User: My starting design is an antibody Fv against large ribosomal subunit protein uL18 from the Patescibacteria group.

Target: MIKVYKSTQQRRQIAVRAKIRKNSTLPRLSVHRSLKFIYAQIIDDKSGNTLAYAFGKDPVEVGQKIAKLSLDAKIKQVVFDRGPYKYHGRIKKLADSARESGLTL

Starting design: VH: QVQLVQSGAEVKKPGSSVKVSCKASGGTFNLYFLHWVRQAPGQGLEWMGIIHIKEGVAYYNQRFKGRVTITADESTSTAYMELSSLRSEDTAVYYCAREGGGITSSGGFGVWGQGTLVTVSS VL: DIVMTQTPLSLSVTPGQPASISCRSSQSLLDSDGDTRLHWYLQKPGQSPQLLIYEVSNRASGVPDRFSGSGSGTDFTLKISRVEAEDVGVYYCMQTNEESATFGQGTKLEIK

In silico complex, binder last:
């Protein structure tokens, strides 16, 4: 049986997601990265369904794609969930690009 | 909890190919980065490549260029690693591994398959 | 490619005593996002590797607090404050930069 030890990143992610759940009327823009790749998804927390997602190497392109898909699905505003990542680098570039493409976050 | 279950051990002749499967259960398979890592007997760990399951986009360790192909079938929640032109030096345990086991281990491989022994011999 | 060099390659430790494993990278592991993606694994005999520490110092789920990681730039350390019999196995550091993942050679820990 594995004991659960909370790390600083675990605590940060838990706190961010707890805040998001309090605002349950908006979908969540969740982002993740690995190596040179980044992906984003729009999640309906009530159903747990992914409403849109985008993937690529260029955070600007992924931000444009996720914003377009979200707007095409008539979702104009989301809550940004950066997960355990700091708001900088590729994560910030993706978010900035999505805003510039018309998504409110 | 996500689990990765790999296909069984294989014995192959030099010059042939092997295809190892890795089936994910207990989570959202198509939203993951999946890695392949091998370990020759008595040796260390060697990273082979990564795939984004839903997009099917793979990237490889250049040491294996031209011999390794990583693919996925989203409908069966299964990833595959195929190694061609096998040599005796390719005898190893082959692991699949997922980043972010649970919610937090970003960049670390938090969930590992049980390993698949591939033996290449005449 | 980034080369990861572990020292020592082998340790023999009396139960209850501390252990320290060093991992050195051929270049800085501070990435373009401002993160340091250096991880530690334990492979117990006959088992798959298991994640101990991710991003230098964060303990993975289920890892006892006697394990700690530290370091920056090119120099990293895994410490076990009091070695127990269950800690036997091979320890690996690993980096995941934007281009690749690379493991150290491994450090075998045995009990005296």
């Amino acid at each position: 049986m594995i004991k659960v030890y909370k790390s600083t990143q675990q605590r940060r992610q838990i706190a961010v997601r707890a805040k998001i759940r309090k605002n349950s009327t908006l979908p969540r823009l969740s982002v993740h990265r690995s190596l040179k790749f980044i992906y984003a998804q729009i999640i309906d927390d009530k159903s747990g369904n992914t409403l849109a997602y985008a993937f690529g190497k260029d955070p600007v392109e992924v931000g444009q794609k996720i914003a377009k898909l979200s707007l095409d699905a008539k979702i104009k505003q989301v809550v940004f969930d950066r997960g355990p990542y700091k708001y900088h680098g590729r994560i910030k570039k993706l978010a900035d690009s999505a805003r510039e493409s018309g998504l409110t976050l | 909890q996500v689990q990765l279950v790999q296909s069984g051990a294989e014995v192959k002749k030099p010059g042939s190919s092997v295809k190892v499967s890795c089936k994910a259960s207990g989570g959202t398979f198509n939203l993951y980065f999946l890695h392949w890592v091998r370990q020759a007997p008595g040796q260390g760990l060697e990273w082979m490549g990564i795939i984004h399951i839903k997009e099917g986009v793979a990237y490889y360790n250049q040491r294996f260029k031209g011999r390794v192909t990583i693919t996925a079938d989203e409908s069966t929640s299964t990833a595959y690693m195929e190694l061609s032109s096998l040599r005796s030096e390719d005898t190893a345990v082959y692991y699949c591994a997922r980043e972010g086991g649970g919610i937090t281990s970003s960049g670390g491989f938090g969930v590992w398959g049980q390993g698949t022994l591939v033996t290449v011999s005449s | 490619d980034i080369v990861m060099t572990q020292t020592p390659l082998s340790l023999s430790v009396t139960p209850g005593q501390p252990a320290s494993i060093s991992c050195r990278s051929s270049q800085s592991l501070l990435d373009s996002d401002g993160d340091t993606r250096l991880h530690w694994y334990l492979q117990k005999p006959g088992q798959s590797p298991q994640l101990l520490i991710y991003e230098v110092s964060n303990r993975a789920s289920g890892v006892p607090d006697r394990f700690s990681g530290s370091g920056s730039g090119t120099d990293f350390t895994l410490k076990i404050s009091r070695v127990e019999a269950e800690d036997v196995g091979v320890y690996y550091c690993m980096q995941t930069n934007e281009e690749s993942a690379t493991f150290g050679q491994g450090t075998k820990l045995e009990i005296k």

How does it sit, numbering each chain sequentially?

Expert: The heavy chain covers target Leu35 and an aromatic patch of Phe37, Tyr39, Tyr53 and Phe55. Light-chain carboxylates pair with target Arg33, Lys36 and Arg90. All structures and binding effects here are predictions, and experiments might disagree.

User: Heavy-chain Ile50 rests against target Leu35, while light-chain Gly34 and Ser61 graze target His88 and Gln10. Is heavy-chain I50D with light-chain G34R and S61N likely to strengthen binding?

Expert: No, it probably weakens it greatly, and no reliable pose emerges. Placing a charge against a leucine may be costly, though no substitution is tested alone.

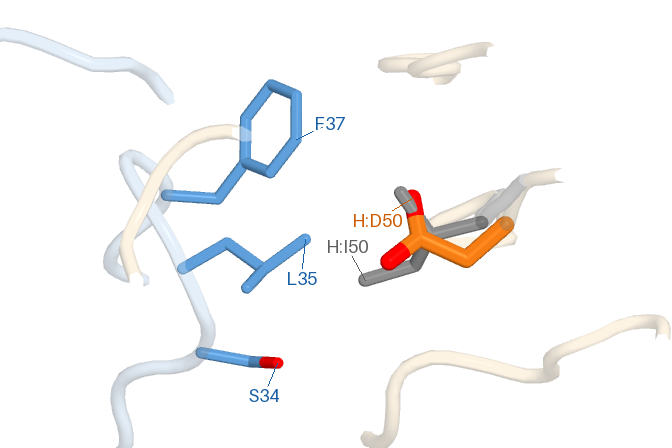
Heavy-chain I50D overlaid on the earlier pose near target Leu35, with the old side chain gray, the new orange and target residues blue. Only one of the repeated predictions is pictured each time, with dashes for its possible hydrogen bonds; only those that persist from model to model count as bonds in the text.

User: Heavy-chain Phe33 contacts target Ser34, Phe37, Tyr39 and Phe55; heavy-chain Ile50 meets target Leu35, and heavy-chain Thr104 brushes target Gln13. Is the heavy-chain F33L, I50T, T104I mutant a gain or a loss?

Expert: A predicted loss. Its placement is uncertain, but smaller side chains at heavy-chain 33 and 50 may cover the hydrophobic surface less well.

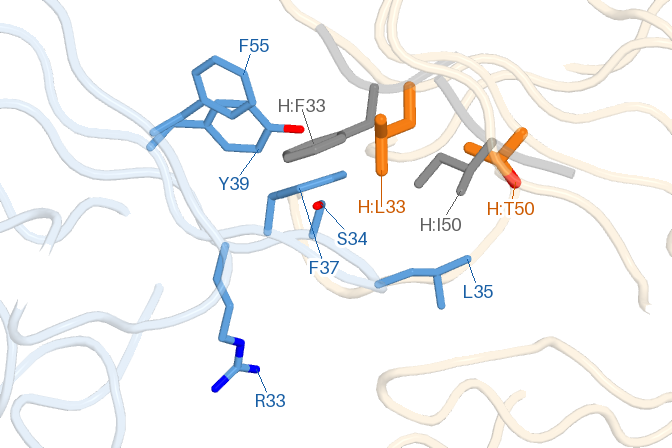
Heavy-chain F33L and I50T near target Leu35, Phe37, Tyr39 and Phe55.

User: Heavy-chain His52 touches target Tyr39 and Phe55, heavy-chain Ile103 skims target Gln13 and Arg17, and light-chain Glu99 pairs with target Lys36. Are heavy-chain H52F and I103V with light-chain E99D an upgrade or a downgrade?

Expert: A predicted upgrade, and now the running best. In a shifted pose, heavy-chain Phe52 meets target Phe37 and Phe55, while heavy-chain Phe33 leaves the aromatic patch. The valine makes no lasting contact, and the aspartate keeps the salt bridge. A less polar ring plausibly suits the patch.

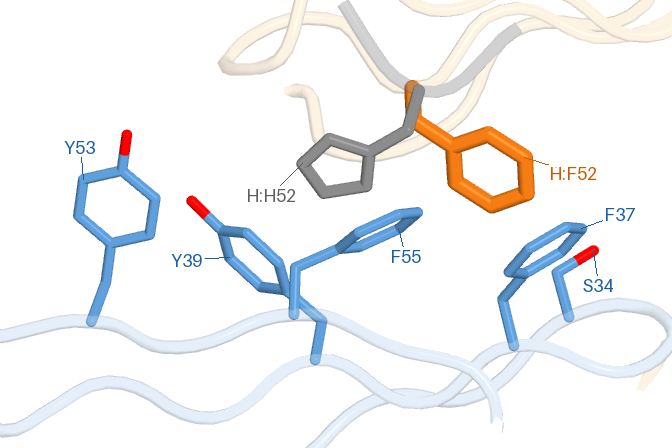
Heavy-chain H52F near target Phe37, Tyr39 and Phe55.

User: Heavy-chain Thr104 grazes target Pro84, and light-chain Arg37 lies near the likewise positive target Arg33 and Arg90. Does binding rise after heavy-chain T104P and light-chain R37Q?

Expert: No, it is predicted to stay flat, so neither is kept. The proline contacts target Gln9 and Pro84, and light-chain Asp31 pairs with the target arginines. Losing the salt bridge to target Lys36 may offset this.

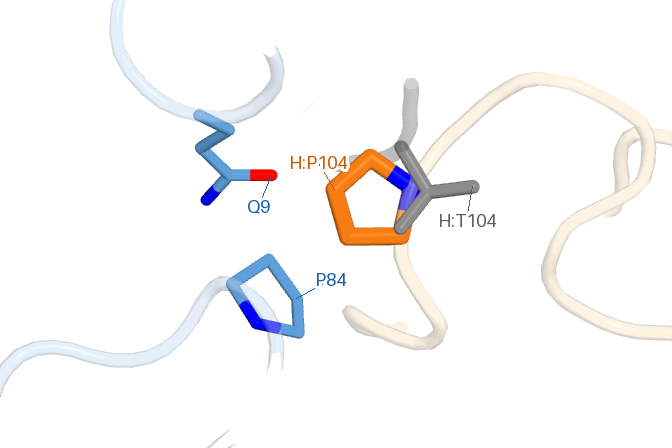
Heavy-chain T104P beside target Gln9 and Pro84.

User: Heavy-chain Tyr59 leans on target Phe37, heavy-chain Glu99 hydrogen-bonds to target Ser34, and light-chain Asp35 engages target Arg33 and His88. Do heavy-chain Y59F and E99R with light-chain D35S tend to improve or spoil binding?

Expert: They are expected to spoil it badly, leaving no dependable pose. Removing acids and adding arginine probably clashes with this basic surface.

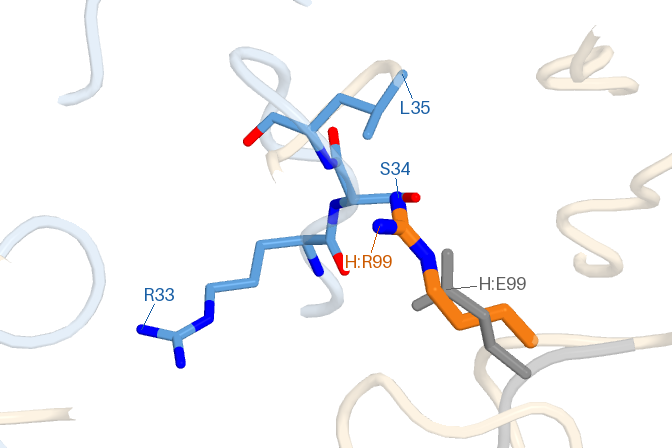
Heavy-chain E99R overlaid on the earlier pose near target Arg33 and Ser34.

User: Heavy-chain Glu55 touches target Phe55, and light-chain Asp33 forms salt bridges with target Arg33 and Arg90. Does the antibody bind better with heavy-chain E55L and light-chain D33Q?

Expert: No, worse by prediction. The pose moves and the leucine reaches target Tyr53 too. The glutamine still hydrogen-bonds to the target Arg90 backbone but lacks the salt bridges, a likely cost.

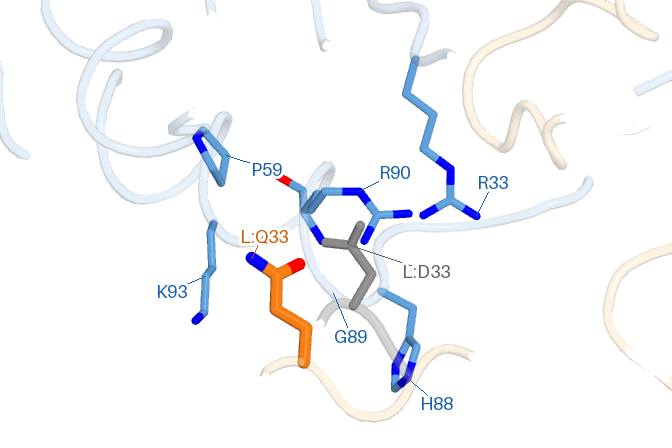
Light-chain D33Q near target Arg33, Gly89 and Arg90.

User: Heavy-chain Asn30 has no stable contact, heavy-chain Phe33 now lies along target His32, Arg33 and Ser34, and light-chain Asp33 holds its salt bridges. Are heavy-chain N30T and F33T with light-chain D33N likely to strengthen binding?

Expert: No, they probably weaken it sharply. Without a trustworthy pose, the missing ring and charge are only suspects.

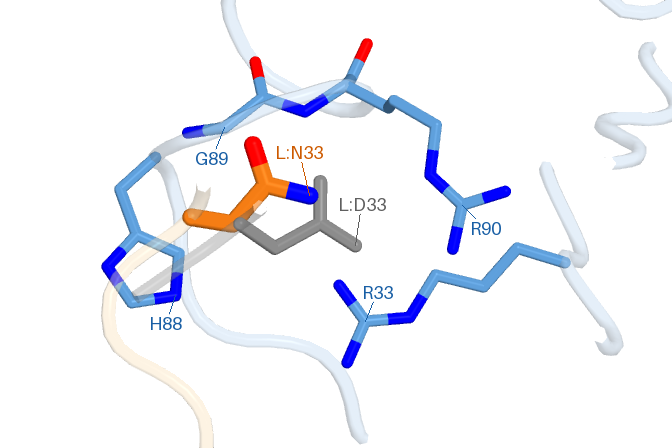
Light-chain D33N overlaid on the earlier pose near target Arg33 and Arg90.

User: Neither heavy-chain Leu31 nor Ala58 consistently touches the target. Is the L31F, A58P mutant a gain or a loss?

Expert: A predicted gain, and both carry forward. Heavy-chain Phe31 nestles against target Tyr39, Gln41, Thr50 and Tyr53, its backbone hydrogen-bonding to Tyr39, while the proline brushes target Phe37. The pose shifts, returning heavy-chain Phe33 to the aromatic patch. Broader aromatic packing may explain the gain.

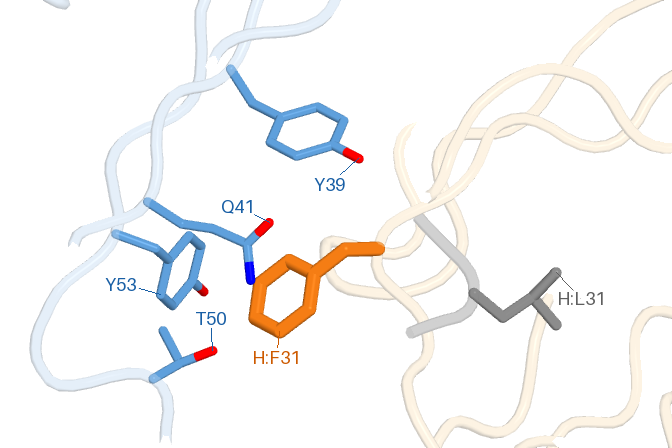
Heavy-chain L31F near target Tyr39, Gln41, Thr50 and Tyr53.

User: Heavy-chain Gly101 and Val103 graze target His32 and Gln9 respectively, and light-chain Asp99 pairs with target Lys36. Are heavy-chain G101T and V103R with light-chain D99E an upgrade or a downgrade?

Expert: A computed upgrade, making this the running best. In an altered pose, the threonine settles against target His32, perhaps filling space that glycine leaves empty. The arginine finds no steady partner, and the restored glutamate only skims target Leu35.

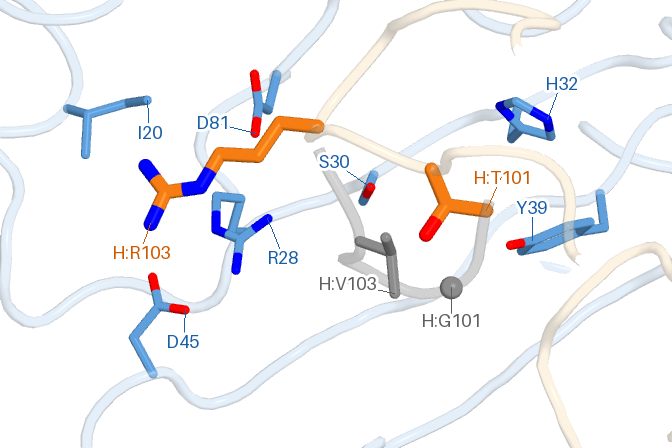
Heavy-chain V103R and G101T with target His32 and Asp81, the old binder overlaid on the new pose.

User: Light-chain Thr96 rests on target Leu35, which light-chain Asn97 just reaches. Do T96L and N97T improve or spoil binding?

Expert: Seemingly neither, by prediction, so both are dropped. Their contacts are essentially unchanged.

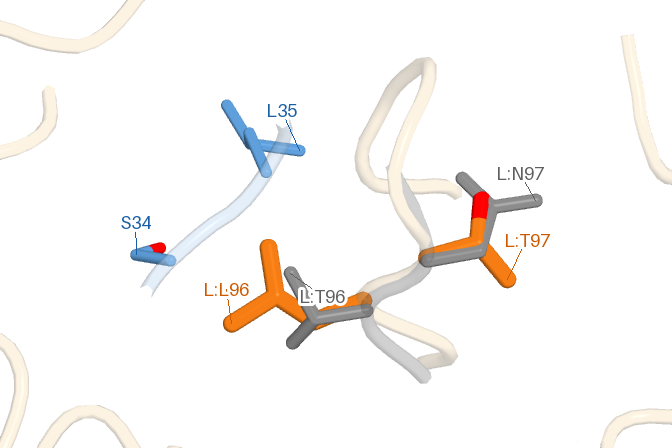
Light-chain T96L and N97T near target Ser34 and Leu35.

User: Heavy-chain Phe33 sits on the aromatic patch, heavy-chain Gly100 lacks a stable contact, and light-chain Asp33 bridges target Arg33 and Arg90. Is binding better with heavy-chain F33N and G100Q plus light-chain D33E?

Expert: No, it is predicted to be far worse. The glutamate preserves the salt bridges and the glutamine finds no partner, but the asparagine reaches only target Tyr39. Lost aromatic packing seems the likeliest cause.

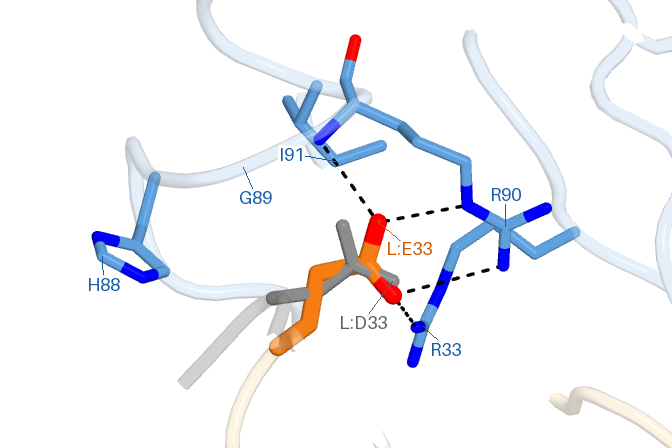
Light-chain D33E near target Arg33 and Arg90.

User: Heavy-chain Lys54 and Thr101 contact target Tyr53 and His32 respectively, and light-chain Arg37 is near target Arg33. Are heavy-chain K54R and T101E with light-chain R37K likely to strengthen binding?

Expert: No, modelled binding falls steeply. The arginine keeps its neighbor and the glutamate adds a salt bridge to target Arg17, but the lysine lies near both target Arg33 and Arg90. The pose shifts, and heavy-chain Val57 leaves target Phe37. These contacts do not clearly explain so large a loss.

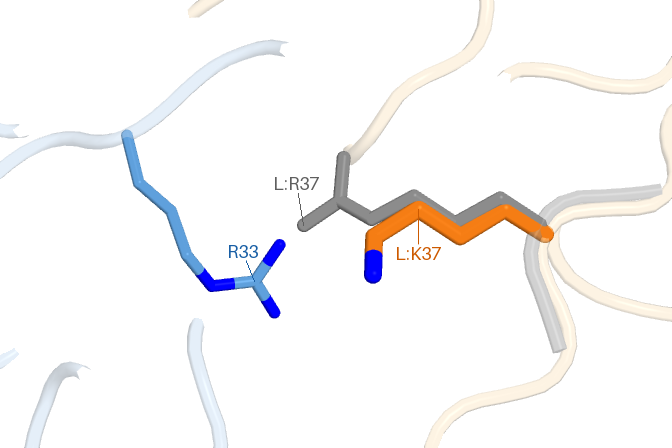
Light-chain R37K near target Arg33, the old binder overlaid on the new pose.

User: Light-chain Asp33 and Asp35 both pair with target Arg33, the former also with target Arg90. Is the D33Y, D35W mutant a gain or a loss?

Expert: An expected loss. The tyrosine lies against target Arg33, Arg90 and Ile91, and the tryptophan against target Pro84 and Tyr85. Both form hydrogen bonds, yet apparently cannot make up for the lost charge pairing.

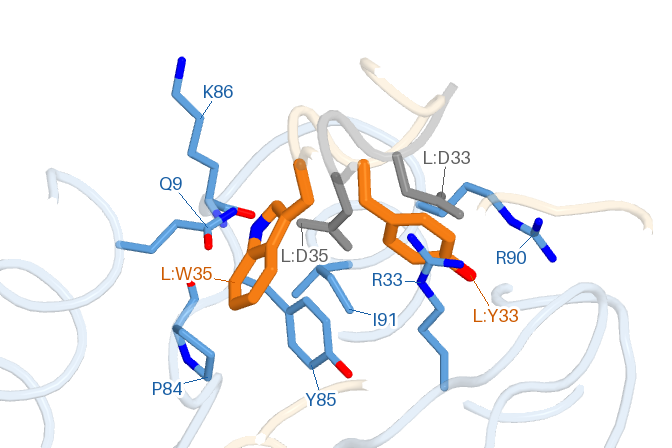
Light-chain D33Y and D35W near target Arg33, Pro84, Tyr85 and Arg90.

User: Heavy-chain Phe29 makes no lasting contact, and light-chain Ser100 brushes target Leu35. Is heavy-chain F29S with light-chain S100T an upgrade or a downgrade?

Expert: A predicted upgrade, and the new running best. Neither residue gains contacts, though the light-chain Asp33 backbone regains a hydrogen bond to target His88. The cause is unclear and may be indirect.

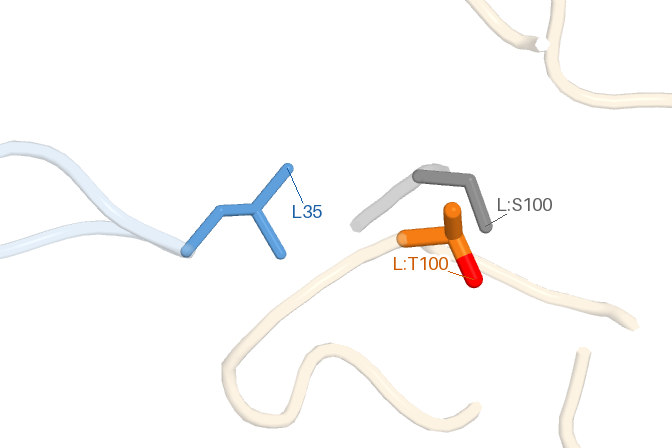
Light-chain S100T beside target Leu35.

User: Heavy-chain Phe33 still contacts target Ser34 and the aromatic patch, while light-chain framework Tyr54 has no steady partner. Does binding rise after heavy-chain F33L and light-chain Y54W?

Expert: No, it is computed to fall greatly. The tryptophan reaches target Pro84, but the leucine retains only target Tyr39, and heavy-chain Phe31 loses contacts as the pose moves. The missing ring may normally anchor its neighbors.

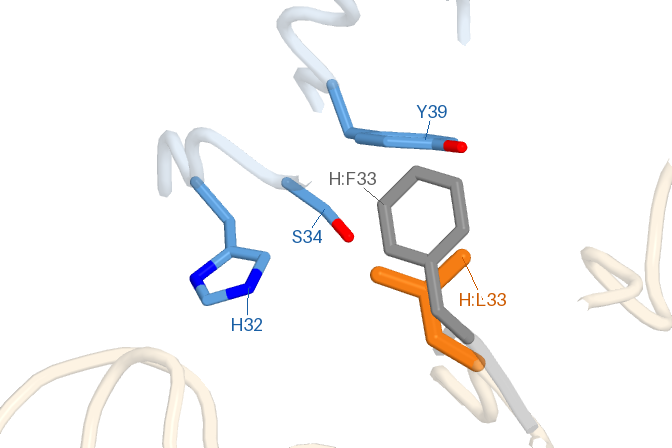
Heavy-chain F33L near target His32, Ser34 and Tyr39, the old binder overlaid on the new pose.

User: Heavy-chain Ser106 lightly touches target Tyr85, as light-chain Thr96 does target Leu35. Do heavy-chain S106N and light-chain T96E improve or spoil binding?

Expert: They are predicted to do neither, so the running best stands. The asparagine hydrogen-bonds to target Tyr85, the new glutamate meets target Leu35, and light-chain Glu98 pairs with target Arg90. The cost of stripping water from polar groups may cancel these additions.

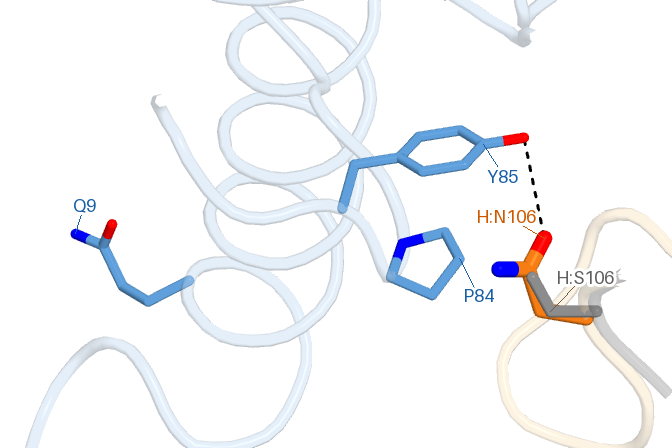
Heavy-chain S106N near target Pro84 and Tyr85.

User: Which design is best overall?

Expert: The one carrying heavy-chain F29S, L31F, H52F, A58P, G101T and I103R with light-chain S100T. Its predicted binding is far better than the start's, with a confidently modelled interface.

Final design: VH: QVQLVQSGAEVKKPGSSVKVSCKASGGTSNFYFLHWVRQAPGQGLEWMGIIFIKEGVPYYNQRFKGRVTITADESTSTAYMELSSLRSEDTAVYYCAREGTGRTSSGGFGVWGQGTLVTVSS VL: DIVMTQTPLSLSVTPGQPASISCRSSQSLLDSDGDTRLHWYLQKPGQSPQLLIYEVSNRASGVPDRFSGSGSGTDFTLKISRVEAEDVGVYYCMQTNEETATFGQGTKLEIK

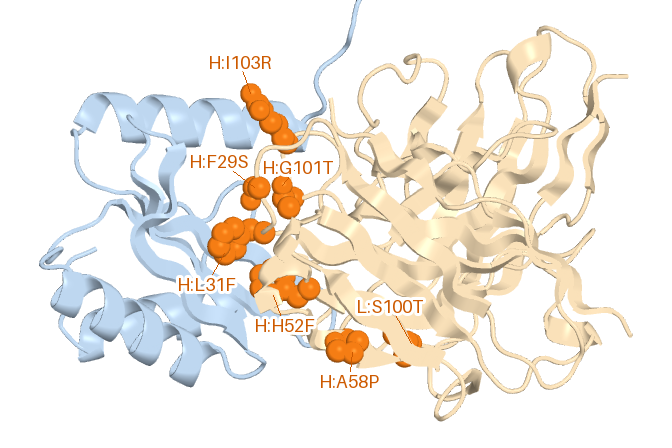
The final complex, target pale blue and binder pale orange, with side chains differing from the start as orange spheres.

User: What does this target want from a binder?

Expert: The predictions favor phenylalanines at heavy-chain 31, 33 and 52 over the target's aromatic patch, hydrophobic heavy-chain Ile50 against target Leu35, and compact, neutral heavy-chain Thr101 against target His32. They also favor acids at light-chain 33 and 35 facing target Arg33 and Arg90, at light-chain 99 near target Lys36, and at heavy-chain 99 near target Ser34.

They disfavor shrinking heavy-chain Phe33, making heavy-chain Ile50 polar or neutralizing light-chain Asp33, and extra contacts around target Pro84 bring no evident benefit. Because the substitutions come in groups, each single-position preference remains an inference.